Binder variants against a DUF3226 domain-containing protein

The target is a DUF3226 domain-containing protein from Gammaproteobacteria.

Target sequence: MKDINNSKKIIFVEGDDDFHFLCNLLEIQGITDVFVEKINGKSKLKQALRAFKNIDSFDEKESIFIILDADTSFSDTERSIIATLRELQISSPSSHNEIAMNGNTKISFFIMPGKKNTQALERYMNT

Starting binder: DDPDRHRFDFESPTYRRFFGPPSPEAVGNFYSFITLIDEITGAKLLRIEVEKEGDDYSVYVRPQ

All structures here are computed, so every effect on binding is a prediction rather than a measurement.

1. Q: The starting binder is the first template, meaning the best design so far. Its helix 2 residue Ile40 contacts target Ser63, Phe65, Ile99 and Lys106. What does valine in place of Ile40 do?
A: The mutation is predicted to be tolerated, and the template stays. Valine keeps Phe65 and Ile99 but loses the others, including a backbone hydrogen bond to Ser63. The remaining hydrophobic contacts may suffice.

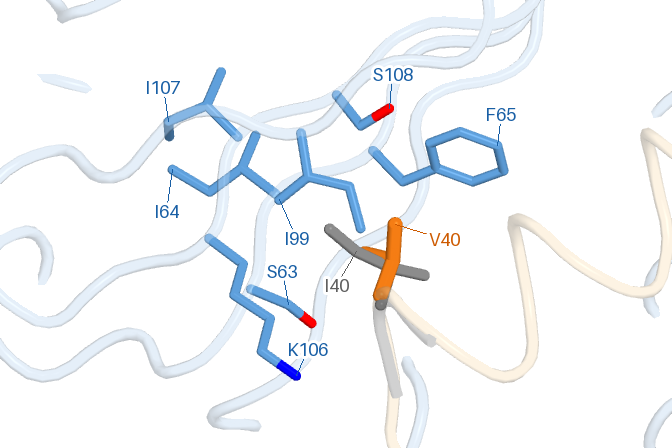
Valine (orange) in place of Ile40 (gray), with target residues in blue, including Ser63, Phe65 and Ile99. The close-ups each come from a single predicted structure, whose polar contacts are dashed; a bond that most other predictions lack is treated as absent in the text.

2. Q: Binder Val50, on strand 2, touches target Met125. How does methionine in place of Val50 fare?
A: Predicted affinity is essentially unchanged, and Val50 is kept. The methionine finds no lasting partner, suggesting that the Met125 contact contributes little.

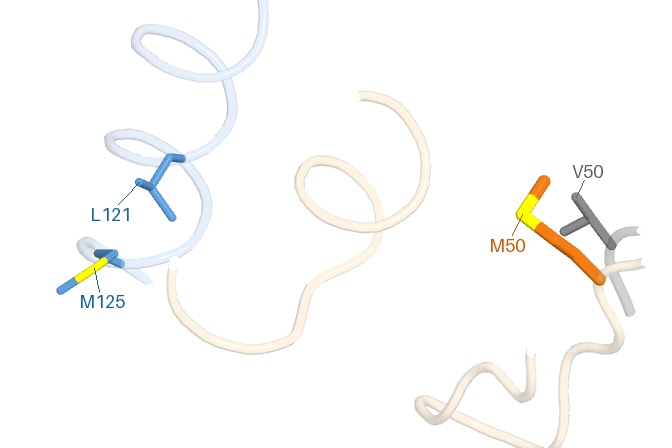
Methionine in place of Val50, with target Leu121 and Met125.

3. Q: Leu46, in a binder loop, rests against target Gln29. What follows from serine in place of Leu46?
A: Predicted affinity increases, and Ser46 enters the template. Serine hydrogen-bonds to Gln29, whose polar amide probably suits a hydroxyl better than a hydrocarbon neighbor.

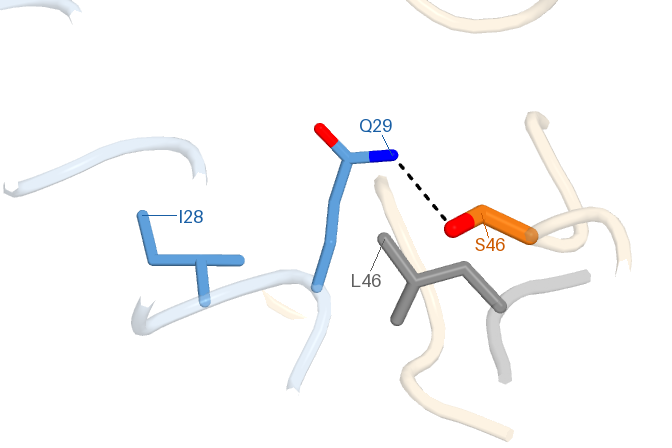
Serine in place of Leu46, with target Ile28 and Gln29.

4. Q: On binder helix 2, Phe33 contacts target Leu25, Ile67 and Phe110, while Thr35 has no stable partner. What about leucine in place of Phe33 with arginine in place of Thr35?
A: The pair ranks higher and is carried forward. Leu33 sits among target Phe21, Leu25, Phe65 and Phe110, and binder Phe30 gains Phe21 and Leu25; Arg35 makes no steady contact. The smaller leucine may let the helix settle, though neither mutation is tested alone.

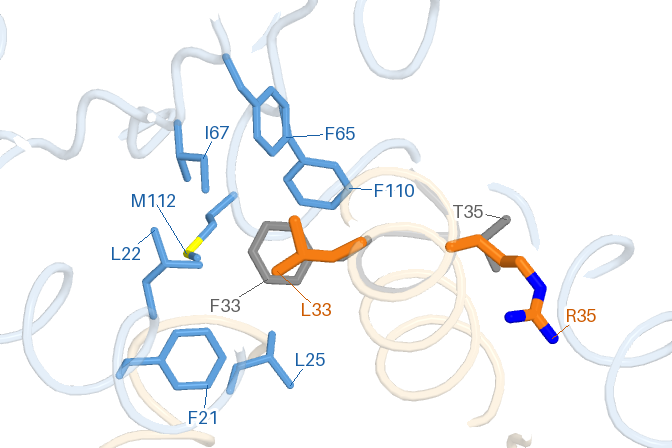
Leucine in place of Phe33 and arginine in place of Thr35, with target Phe21, Leu25, Phe65 and Phe110.

5. Q: Binder Leu33 occupies that hydrophobic patch, and Ile40 lies against target Ser63, Phe65 and Lys106 to Ser108. How do valine in place of Leu33 and phenylalanine in place of Ile40 fare?
A: This variant is predicted to bind far worse. It cannot be placed reliably on the target, so contacts offer no explanation. Underfilling one site while crowding the other is a possibility.

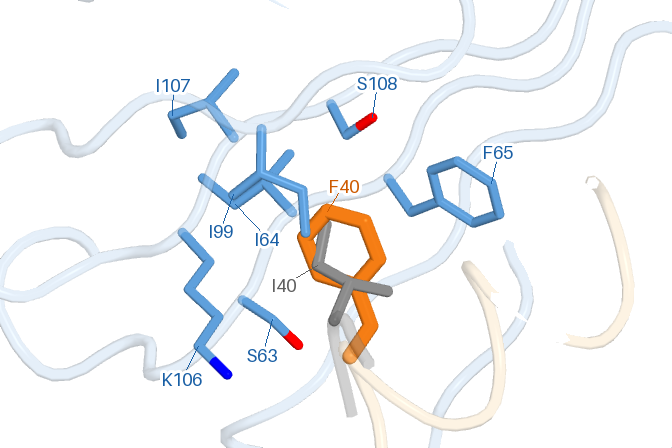
Phenylalanine in place of Ile40, with target Ser63, Phe65 and Lys106.

6. Q: Tyr15, on binder helix 1, leans on target Phe21. What does arginine in place of Tyr15 do?
A: It is expected to reduce affinity. Arginine only grazes target Asp17, apparently giving up nonpolar packing without earning a salt bridge.

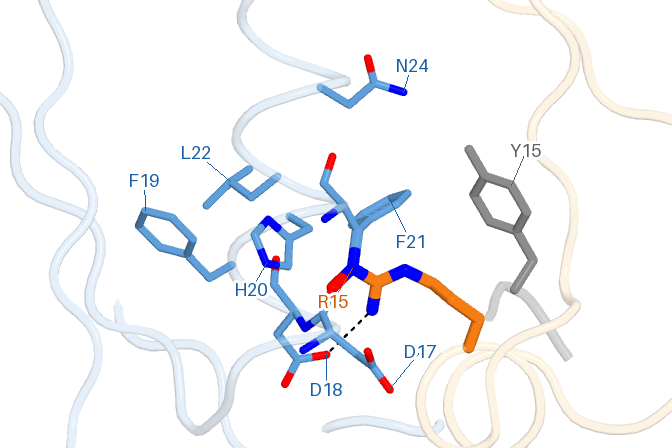
Arginine in place of Tyr15, with target Asp17 and Phe21.

7. Q: On the same helix, binder Phe19 touches target Phe21 and Pro113. What about arginine in place of Phe19?
A: Predicted affinity decreases. Arg19 holds no steady contact, the binder shifts, and its Arg17 loses a salt bridge to target Asp17. The ring probably helps anchor helix 1.

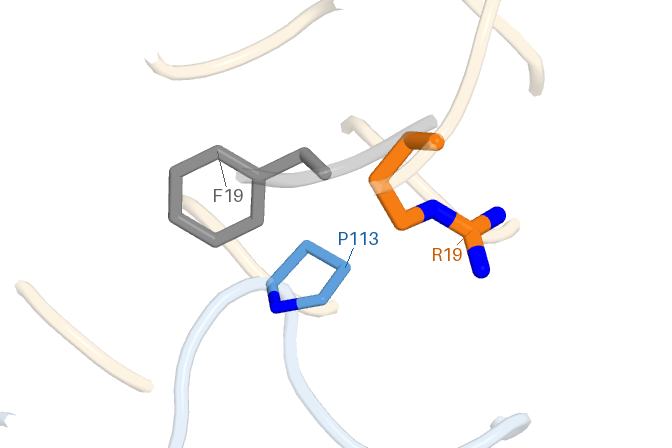
Arginine in place of Phe19 near target Pro113, with the old binder overlaid on the new pose.

8. Q: Binder Ile40 lies against the target strands bearing Phe65 and Ser108. How does tyrosine in place of Ile40 rank?
A: It ranks lower. Tyrosine hydrogen-bonds to the target backbone at Ile10 and Ser63 to Phe65, but binder Ile37 loses target Leu25 and Gln29. Accommodating the ring may cost more than the new bonds repay.

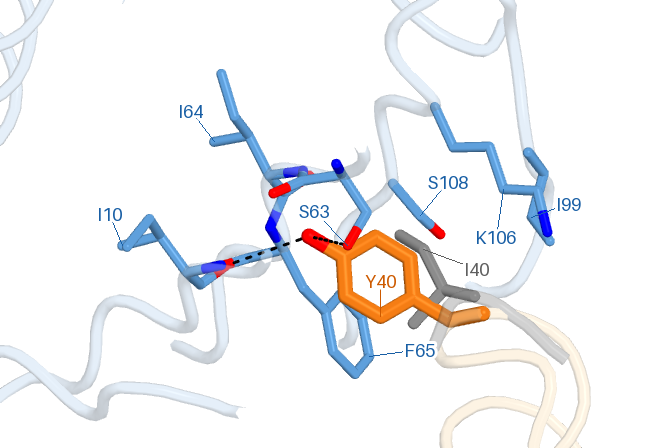
Tyrosine in place of Ile40, with target Ile10, Ser63, Ile64 and Phe65.

9. Q: On binder helix 2, Asn29 hydrogen-bonds to the target backbone at Pro113 and Lys115, Leu33 fills the hydrophobic patch, and Asp38 hydrogen-bonds to target Gln29. What follows from isoleucine in place of Asn29, tryptophan in place of Leu33 and histidine in place of Asp38?
A: Together they are predicted to be severely damaging. Ile29 touches target Phe110 and Pro113, and Trp33 reaches Leu22, but His38 has no partner and those hydrogen bonds vanish. Lost polar contacts and excess bulk could both contribute.

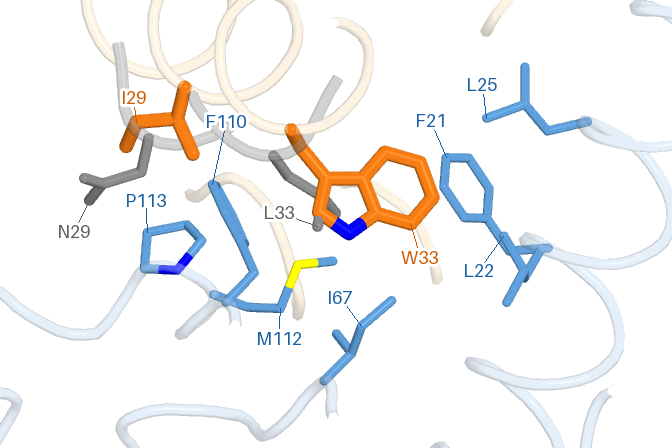
Tryptophan in place of Leu33 and isoleucine in place of Asn29, with target Leu22, Phe110 and Pro113.

10. Q: Tyr31, on binder helix 2, meets target Tyr124. What does isoleucine in place of Tyr31 do?
A: It is predicted to be advantageous and joins the template. Isoleucine keeps Tyr124 and adds target Leu121, so a compact, branched side chain seems to fit this helical face better.

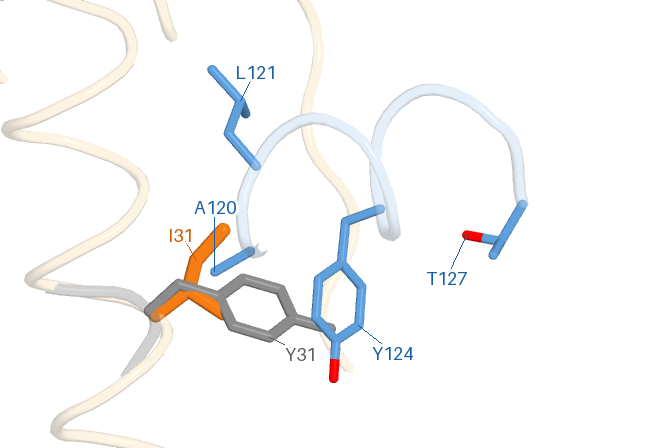
Isoleucine in place of Tyr31, with target Leu121 and Tyr124.

11. Q: Binder Tyr15 and Phe18 share target Phe21, and Phe18 also touches Asp17, Asp18 and Met112. How do methionine in place of Tyr15 and tryptophan in place of Phe18 fare?
A: The variant is predicted to bind better and becomes the template. Met15 keeps Phe21, as arginine did not, and Trp18 reaches target Ile67. Binder Arg17 trades target Asp17 for Asp69. Improved hydrophobic packing is plausible, but the credit cannot be divided.

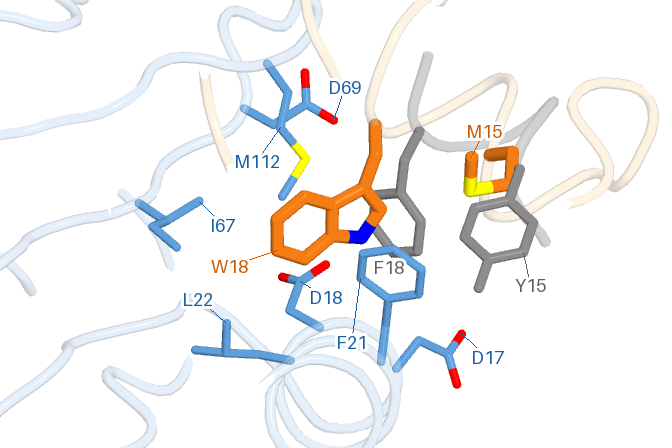
Tryptophan in place of Phe18 and methionine in place of Tyr15, with target Phe21, Ile67 and Met112.

12. Q: Val27, on binder helix 2, contacts target Leu121. What about leucine in place of Val27?
A: Predicted affinity decreases. Leu27 fails to hold that contact, and binder Phe30 loses target Leu25. Both side chains are hydrophobic, so shape is the likely difference.

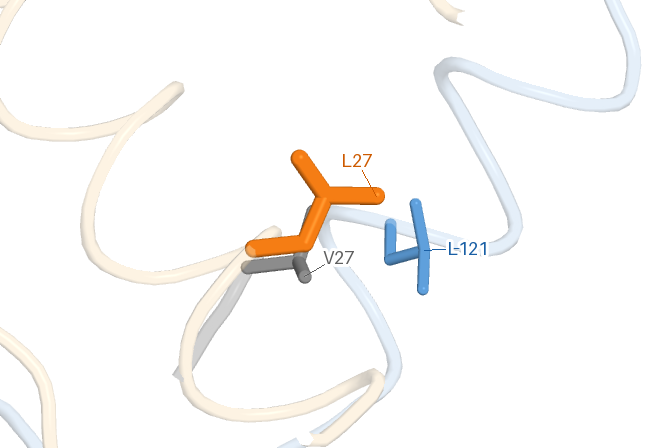
Leucine in place of Val27, with target Leu121.

13. Q: Binder Phe19 now contacts target Phe21 and Phe110, while Glu39, on helix 2, touches Ile99 and hydrogen-bonds through its backbone to Lys106. What follows from lysine in place of Phe19 and asparagine in place of Glu39?
A: This step ranks far lower. Asn39 preserves its contacts, whereas Lys19 has none and binder Trp18 leaves target Asp18, Phe21 and Ile67. As in step 7, exchanging the ring for a charge is the likelier cause.

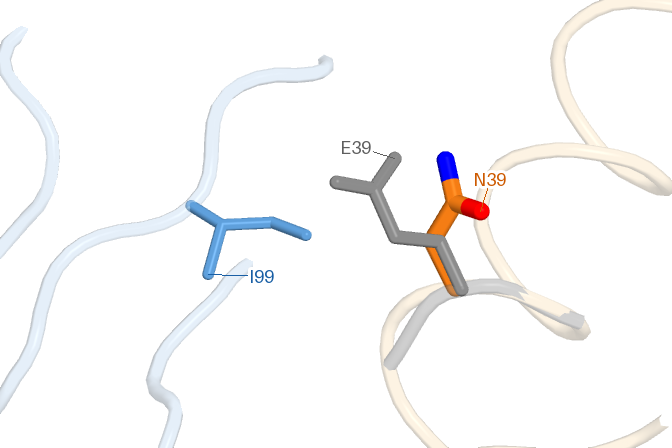
Asparagine in place of Glu39, with target Ile99.

14. Q: Binder Asn29 hydrogen-bonds to the backbone of target Pro113 and touches Gly114. What does aspartate in place of Asn29 do?
A: It is predicted to be tolerated, leaving the template as it is. The hydrogen bond moves to the Gly114 backbone, apparently an even exchange.

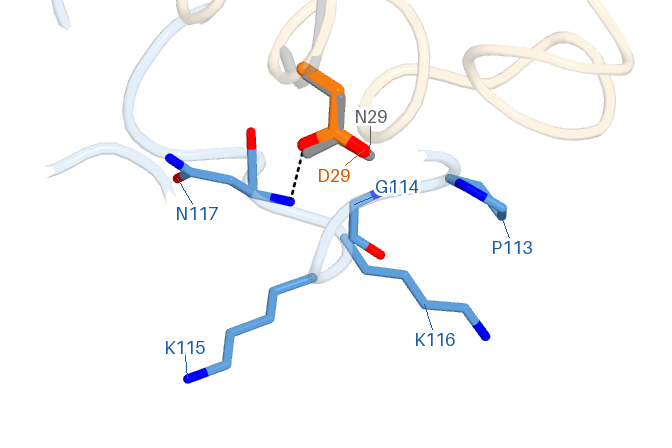
Aspartate in place of Asn29, with target Pro113 to Asn117.

15. Q: Binder Leu33 contacts target Phe65 and Phe110. Gly20, in a binder loop, skims target Pro113, and Arg62, on strand 3, skims target Ile28. What about tryptophan in place of Gly20, threonine in place of Leu33 and methionine in place of Arg62?
A: Predicted affinity decreases sharply, and no trustworthy binding arrangement emerges. A polar threonine in the hydrophobic patch or lost glycine flexibility might be responsible, but the cause is unresolved.

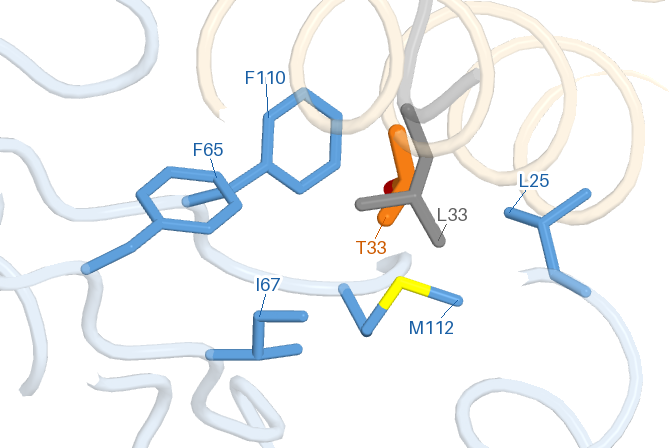
Threonine in place of Leu33, with target Leu25, Phe65 and Phe110.

16. Q: Binder Arg35 now hydrogen-bonds to target Tyr124, which Ile48 on strand 2 also touches, and Ile40 remains against target Phe65 and Ile99. How do valine in place of Arg35, arginine in place of Ile40 and phenylalanine in place of Ile48 fare?
A: They are expected to reduce affinity greatly. Val35 and Phe48 lose Tyr124, and Arg40 merely brushes target Gln29 to Ile31. Its charge probably suits the old site poorly, though any of the mutations could contribute.

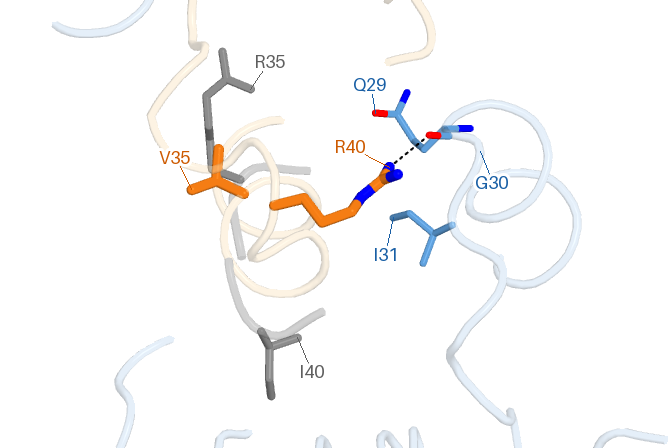
Arginine in place of Ile40 and valine in place of Arg35, with target Gln29 to Ile31 and the old binder overlaid on the new pose.

17. Q: Binder Arg17, on helix 1, forms salt bridges with target Asp18 and Asp69; Asn29 bonds to target Pro113, and Ile40 meets target Phe65. What follows from proline in place of Arg17, serine in place of Asn29 and leucine in place of Ile40?
A: The variant is predicted to bind worse. Pro17 offers only a backbone hydrogen bond to target Lys115, Ser29 scarcely reaches the target, and Leu40 keeps most contacts. The lost polar interactions seem the likeliest cost.

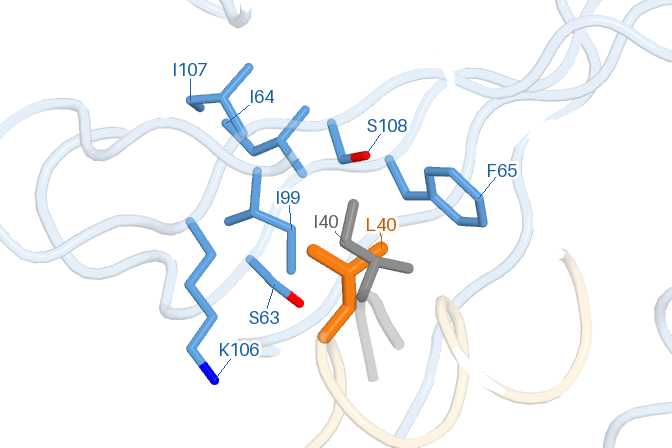
Leucine in place of Ile40, with target Phe65, Ile99 and Lys106.

18. Q: Phe30, on binder helix 2, covers target Leu25. What does aspartate in place of Phe30 do?
A: It is predicted to be highly damaging. Asp30 has no stable partner, and binder Phe8, Phe19 and Ile34 also lose contacts. A carboxylate beside a hydrophobic surface probably unsettles the surrounding interface.

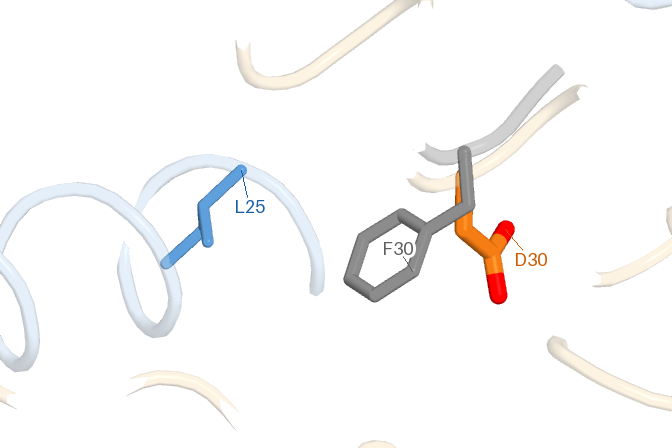
Aspartate in place of Phe30, with target Leu25.

19. Q: Binder Trp18 contacts target Asp18, Phe21, Ile67 and Met112; Asn29 bonds to target Pro113, and Glu39 meets target Ile99 and Lys106. What about phenylalanine in place of Trp18, aspartate in place of Asn29 and tyrosine in place of Glu39?
A: The combination is expected to enhance affinity and becomes the template. Phe18 trades Ile67 for target Asp17, Asp29 bonds to the Gly114 backbone, and Tyr39 keeps only the backbone bond to Lys106. Binder Phe19 gains target Met112, and Phe30 gains Phe21. The aromatic cluster may fit better, but no single mutation can be credited; Asp29 alone was neutral.

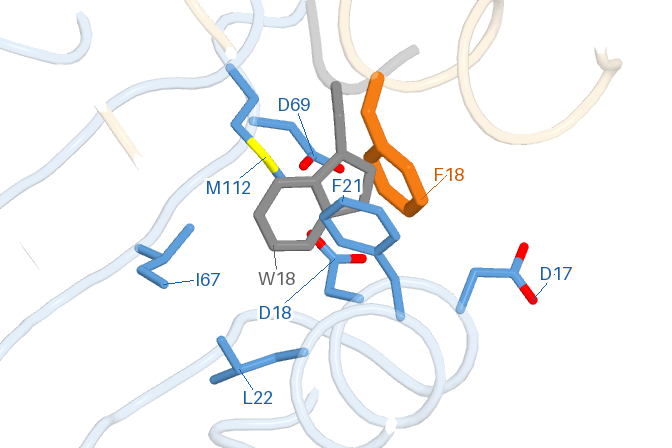
Phenylalanine in place of Trp18, with target Asp17, Asp18, Phe21 and Met112.

The best design overall comes from step 19 and carries Met15, Asp29, Ile31, Leu33, Arg35, Tyr39 and Ser46. It ranks far higher than the start, with a confidently modeled interface.

Final binder: DDPDRHRFDFESPTMRRFFGPPSPEAVGDFISLIRLIDYITGAKLSRIEVEKEGDDYSVYVRPQ

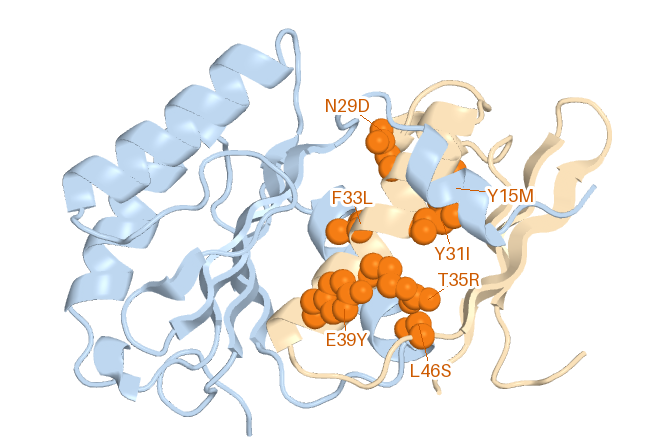
The final complex, with the target pale blue, the binder pale orange and side chains that differ from the start as orange spheres.

The predictions favor a hydrophobic center, with aromatic binder residues at 18, 19 and 30 around target Phe21, Leu25 and Met112, and leucine at 33 against target Phe65 and Phe110. They favor compact, branched side chains nearby: isoleucine or valine at 40 against the target strands, and valine at 27 and isoleucine at 31 by target Leu121. Around these, the favored designs pair binder Arg17 with target aspartates, asparagine or aspartate at 29 with the target loop backbone, Asp38 and Ser46 with target Gln29, and Arg35 with target Tyr124.

The predictions disfavor arginine at 15 or 19, aspartate at 30, leucine at 27 and tyrosine at 40. Valine, threonine or tryptophan at 33, lysine at 19 and phenylalanine or arginine at 40 also look risky, although each was tested only alongside other mutations.